# Shaping an antibody interface against CutA

The target is the divalent-cation tolerance protein CutA from a Bacteroidales bacterium: MILAYIISNSAEEAENIATELIEKKLVFSVNIIPDIKSMRRDGDKIVKLKRTIVLAKTKSLLYKEIEAEVKRVQTTGTAIVFSMPLTQLSQDLFDSIQLNTLKA

The starting binder is an antibody Fv: VH: EVQLVESGGGLVKPGGSLKLSCAASGFTFKDYYMSWVRQTPEKRLEWVAMIRPDTGIEYYPDSVKGRFTISRDNAKNTLYLQMSSLRSEDTAMYYCARAQNDAYFAYWGQGTLVTVSS VL: DIQMTQSPASQSASLGESVTITCLASQTIFTMLAWYQQKPGKSPQLLIYAASKLADGVPSRFSGSGSGTKFSFKISSLQAEDFVSYYCQQYEDLPLTFGGGTKLEIK

Binder residues carry H: for the heavy chain or L: for the light chain, and unprefixed residues belong to the target. Numbering runs sequentially along each chain, not by an antibody scheme.

The site includes helical residues S60, L61, K64, E65, F94 and Q98, and loop residues M1, K59, L86 to L89 and L102 to A104. All structures and outcomes here are computed, with no experiment behind them. Each trial mutates the parent, meaning the best design so far, and is compared with it.

## Around the helix from S60 to E65

Problem 1. What does H:Y59I do in CDR-H2?

Solution. It ranks about level with the parent and is not kept. The tyrosine rests against K64, whereas isoleucine finds no lasting contact, and the backbone of H:E58 loses its hydrogen bond to K64. These contacts appear dispensable.

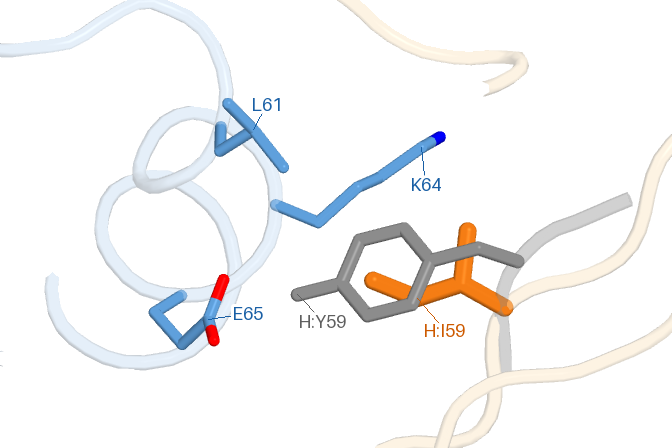
H:Y59I is shown with the old side chain in gray, the new one in orange, and target residues L61, K64 and E65 in blue. These views use one predicted model apiece and draw its polar contacts as dashes; a bond that most other predictions lack is treated as absent in the text.

Problem 2. How does H:I57L fare in the same loop?

Solution. Predicted binding is essentially unchanged, so the parent stays. Isoleucine lies against K64 and E65. Leucine, the same size but differently branched, keeps only the E65 contact, while H:Y59 gains a hydrogen bond to E65. The loss and gain may offset each other.

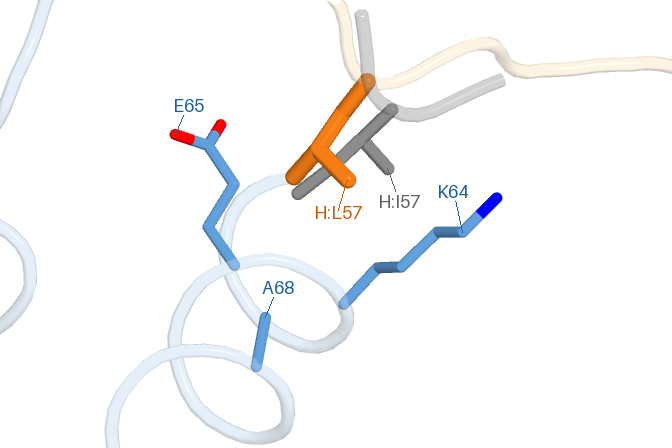
H:I57L is shown with K64, E65 and A68.

Problem 3. What follows from L:D93G in CDR-L3?

Solution. The design performs much like the parent in silico, and aspartate is retained. Aspartate sits against S60, while glycine only grazes S60 and L61. Elsewhere, L:F30 gains contact with Q88. The side chain of L:D93 seems to contribute little.

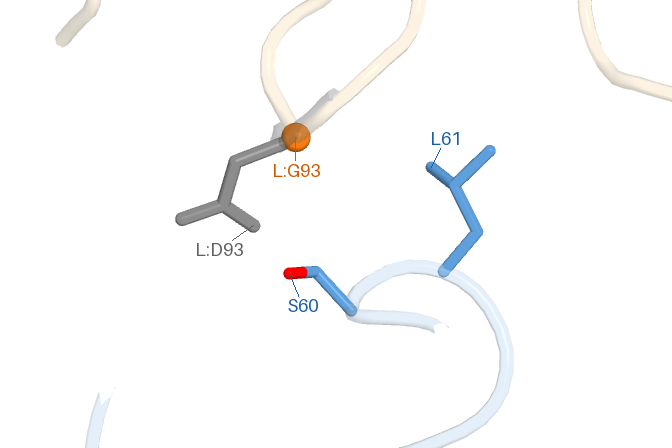
L:D93G is shown with S60 and L61.

Problem 4. Next door, L:L94E trades a hydrophobic side chain for an acid. What happens?

Solution. Predicted affinity is higher, and this design becomes the parent. Leucine's contact with L61 gives way to a salt bridge with K64, so charge pairing plausibly explains the gain. The heavy chain adjusts too: H:T55 replaces H:Y33 in hydrogen bonding to E65, H:Y59 bonds to the L61 backbone, and H:E58 loses its backbone bond to K64.

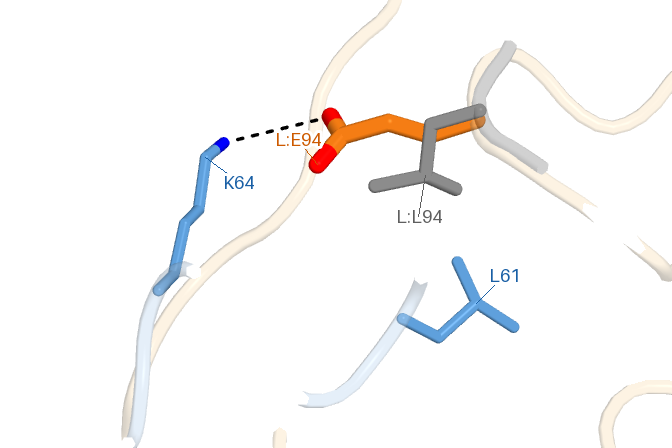
L:L94E is shown with L61 and K64.

## The light chain near M1

Problem 5. How does L:E92L, also in CDR-L3, compare?

Solution. It ranks worse and is dropped. Glutamate hydrogen bonds to S60 and the M1 backbone. Leucine touches M1, but its side chain cannot form such bonds, and H:D102 also loses its bond to Q98. This spot probably needs more than nonpolar contact.

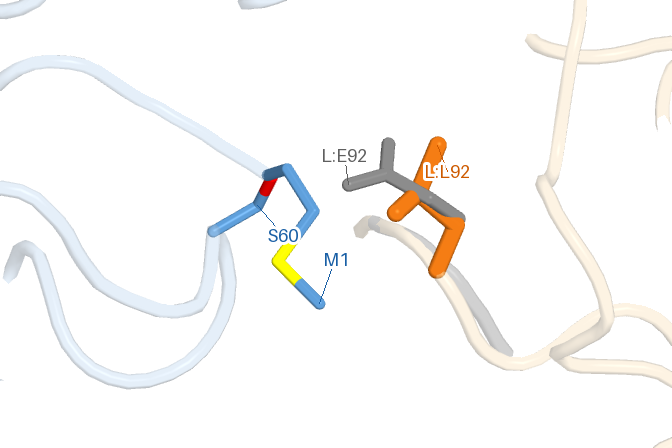
L:E92L is shown with M1 and S60.

Problem 6. What is the effect of L:F30G/L:E94S?

Solution. The pair is predicted to bind far worse, and the parent stands. In the parent, L:F30 of CDR-L1 nestles among M1, T87, L89 and F94, while L:E94 pairs with K64. The mutant cannot be reliably placed on the target, so its contacts are unknown. Removing a ring from a largely hydrophobic patch is a plausible cause, but this trial cannot separate the mutations.

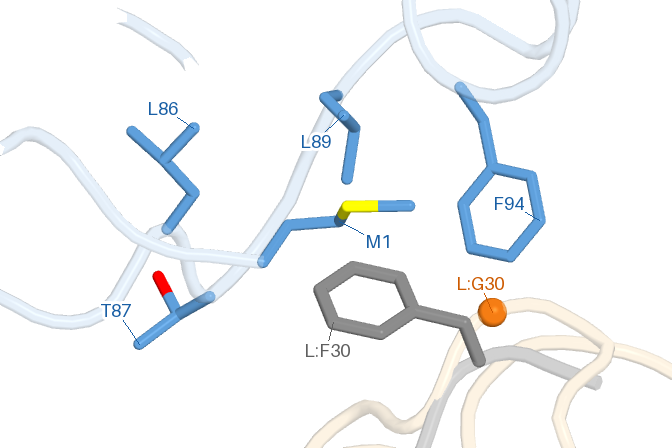
L:F30G is shown with M1, L86, T87, L89 and F94.

## Heavy-chain contacts and the F94 patch

Problem 7. Where does H:Y59F/H:A99N rank?

Solution. It outperforms the parent in silico, and both mutations carry forward. Phenylalanine stays against K64 but, lacking the hydroxyl, loses the bond to the L61 backbone. In CDR-H3, H:A99 brushes A104, while asparagine has no persistent partner. The hydrogen bond to E65 returns from H:T55 to H:Y33. These contacts do not clearly explain the gain, and neither mutation can be credited alone.

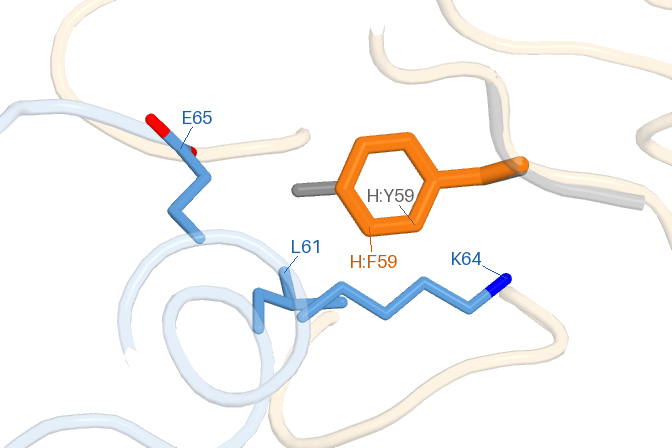
H:Y59F is shown with L61, K64 and E65.

Problem 8. What does H:F59I do in this background?

Solution. Predicted affinity holds roughly steady, and phenylalanine remains. The ring's contact with K64 dwindles to glancing contact with L61 and K64, while H:Y33 settles against E65. As in trial 1, an aromatic ring seems optional here.

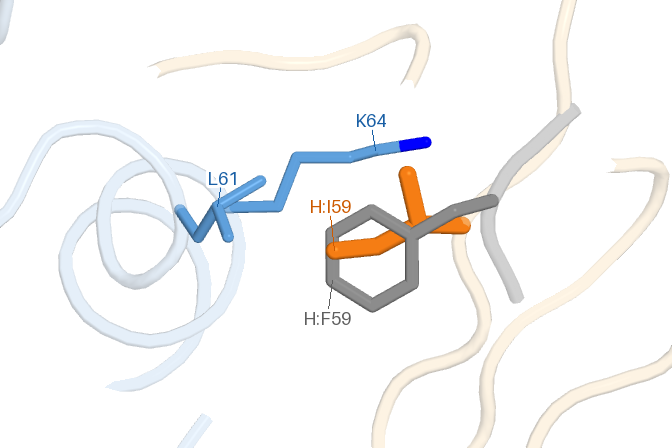
H:F59I is shown with L61 and K64.

Problem 9. How does the interface respond to L:F30M?

Solution. Predicted binding is weaker, so the mutation is set aside. Methionine still reaches M1, L89 and F94 but loses phenylalanine's contacts with L86 and T87. A new bond from the L:E92 backbone to S60 does not compensate. A broad, rigid ring likely covers this patch better than a flexible chain.

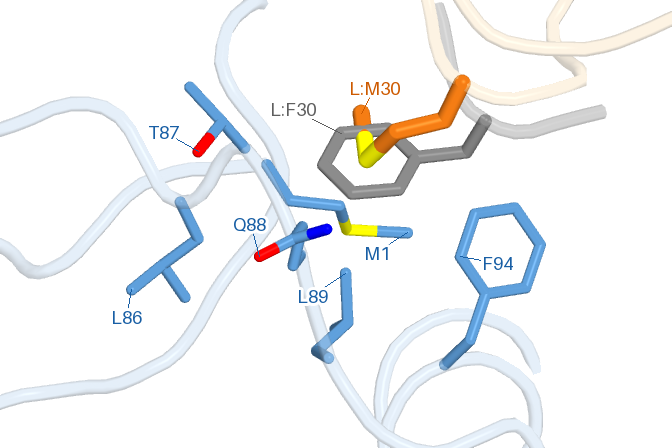
L:F30M is shown with M1, L86, T87, Q88, L89 and F94.

Problem 10. What comes of H:Y33R/H:D102E, in CDR-H1 and CDR-H3?

Solution. The ranking hardly moves, and neither mutation is kept. Tyrosine hydrogen bonds to E65 and lies along K103 and A104. Arginine retains only A104, adding a bond to its backbone. H:E102 preserves aspartate's salt bridge with K59 but not its bond to Q98. The pair is tolerated, though opposing effects could be hidden.

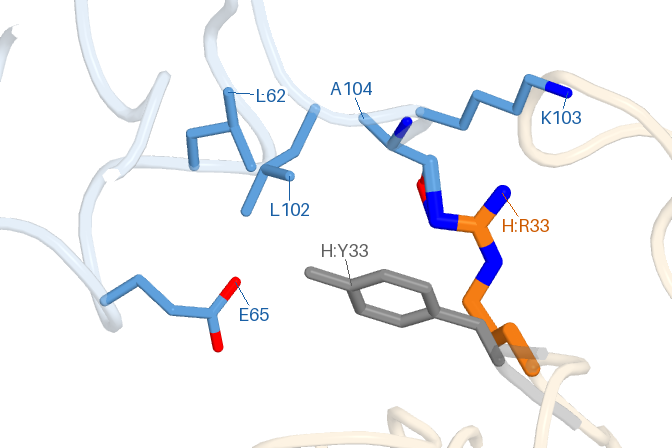
H:Y33R is shown with L62, E65, L102, K103 and A104.

## Along K59 to E65

Problem 11. H:F59T introduces a small polar residue. What is the result?

Solution. It is predicted to bind about as well as the parent, which stays. Threonine only skims K64, where phenylalanine makes fuller contact. H:R52 gains a bond to the L61 backbone, and L:E94 loses its salt bridge with K64, suggesting that this bridge is not always needed.

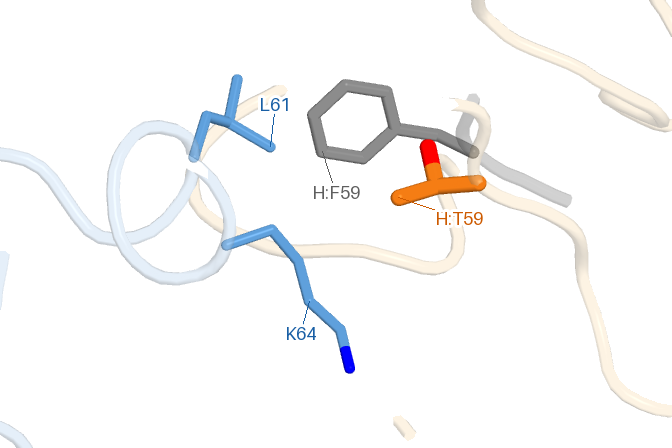
H:F59T is shown with L61 and K64.

Problem 12. How does a neutral amide fare in L:E92N?

Solution. Predicted affinity is far lower, and glutamate stays. Asparagine still bonds to the M1 backbone, but the S60 bond now comes from the binder's backbone. So modest a change in contacts does not explain so large a drop. Both leucine and asparagine remove the negative charge and shorten the side chain, so charge or reach may be what matters.

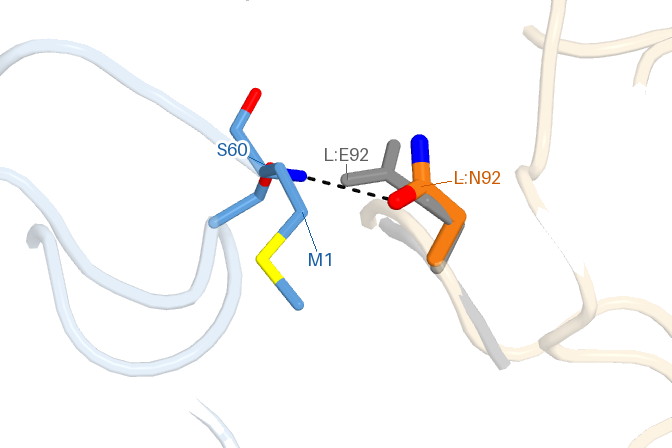
L:E92N is shown with M1 and S60.

Problem 13. What does H:D102E do alone?

Solution. It roughly ties with the parent in silico and is not adopted. Like aspartate, glutamate forms a salt bridge with K59 and a hydrogen bond to Q98, and H:N101 gains a backbone-to-backbone bond with A104. Either acid seems to fit, which suggests that H:Y33R is also near neutral in trial 10.

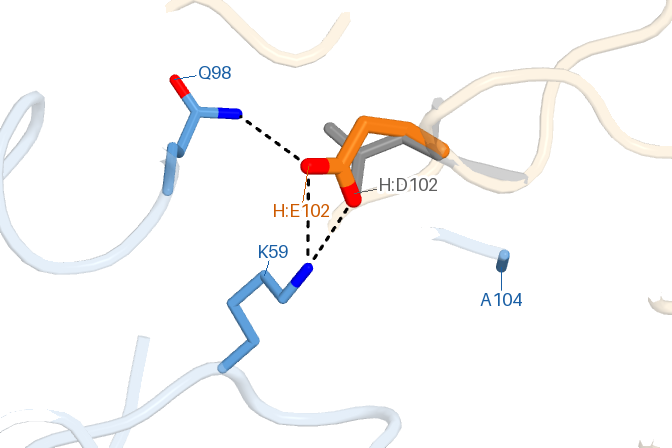
H:D102E is shown with K59, Q98 and A104.

Problem 14. What happens with L:L96Y in CDR-L3?

Solution. The design underperforms in silico, so leucine is retained. Leucine sits against L61, whereas the larger tyrosine scarcely meets it. H:Y33 and H:M50 pick up contact with L61 and the H:N101 backbone bonds to that of A104, but H:Y33 leaves K103 and H:D102 loses its bond to Q98. The added bulk may disturb the fit of neighboring loops.

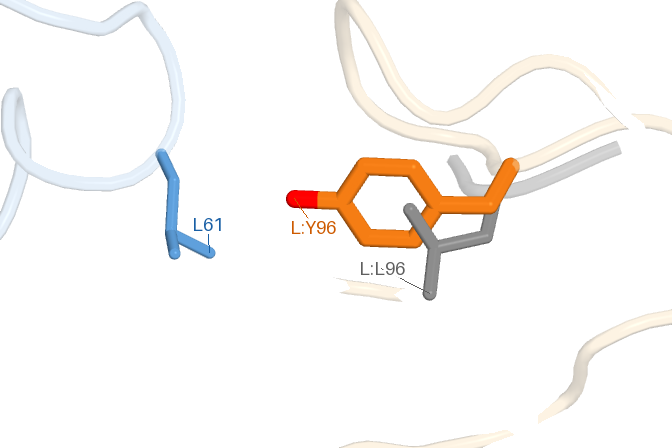
L:L96Y is shown with L61.

Problem 15. How does H:R52N in CDR-H2 compare?

Solution. It ranks better and becomes the parent. Arginine's salt bridge with E65 is replaced by a hydrogen bond and close contact from asparagine. H:Y33 and H:F59 also come to rest against E65, and the H:E58 backbone bonds to K64, although the L:E94 salt bridge disappears. The shorter side chain may let the heavy chain fit the helix more snugly, outweighing the lost charge pairs.

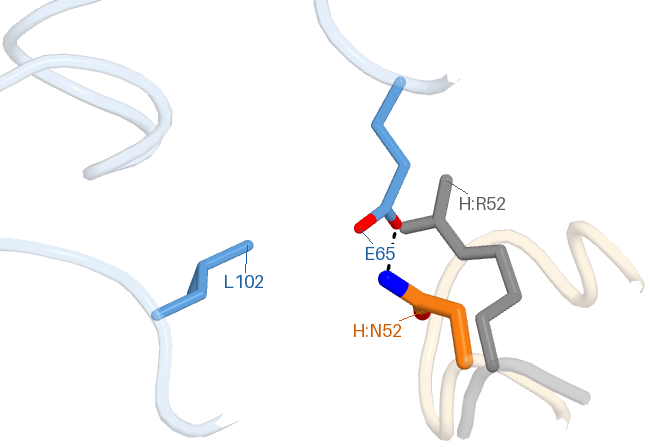
H:R52N is shown with E65 and L102.

## The whole interface

The best design carries H:R52N/H:Y59F/H:A99N/L:L94E. It ranks far better than the start, and its interface is predicted with confidence.

Its sequence is: VH: EVQLVESGGGLVKPGGSLKLSCAASGFTFKDYYMSWVRQTPEKRLEWVAMINPDTGIEFYPDSVKGRFTISRDNAKNTLYLQMSSLRSEDTAMYYCARNQNDAYFAYWGQGTLVTVSS VL: DIQMTQSPASQSASLGESVTITCLASQTIFTMLAWYQQKPGKSPQLLIYAASKLADGVPSRFSGSGSGTKFSFKISSLQAEDFVSYYCQQYEDEPLTFGGGTKLEIK

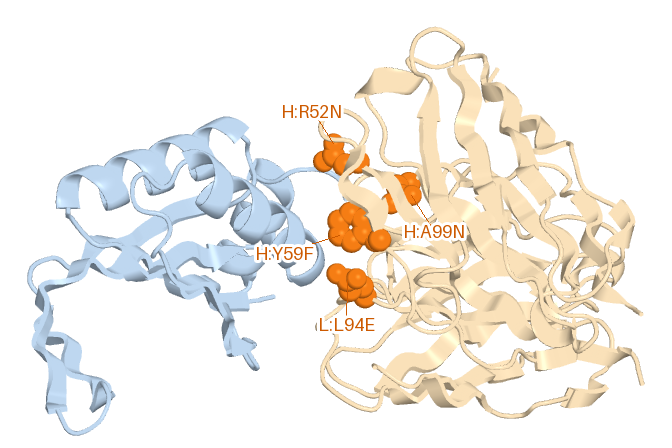
The final complex shows the target in pale blue, the binder in pale orange, and side chains that differ from the start as orange spheres.

On the light chain, the predictions favor phenylalanine at L:30 for the patch around M1, L89 and F94, glutamate at L:92 for S60 and the M1 backbone, and leucine at L:96 against L61. Glutamate is preferred over leucine at L:94, although its bridge to K64 is absent from the final model.

On the heavy chain, they favor a short amide at H:52 beside E65, and accept either acid at H:102 opposite K59. H:Y59F/H:A99N is supported only as a pair, and H:57, H:59 and L:93 tolerate the replacements tried.

The changes to avoid, by these predictions, are removing the ring at L:30, neutralizing L:92 even with a polar residue, and placing a bulky tyrosine at L:96.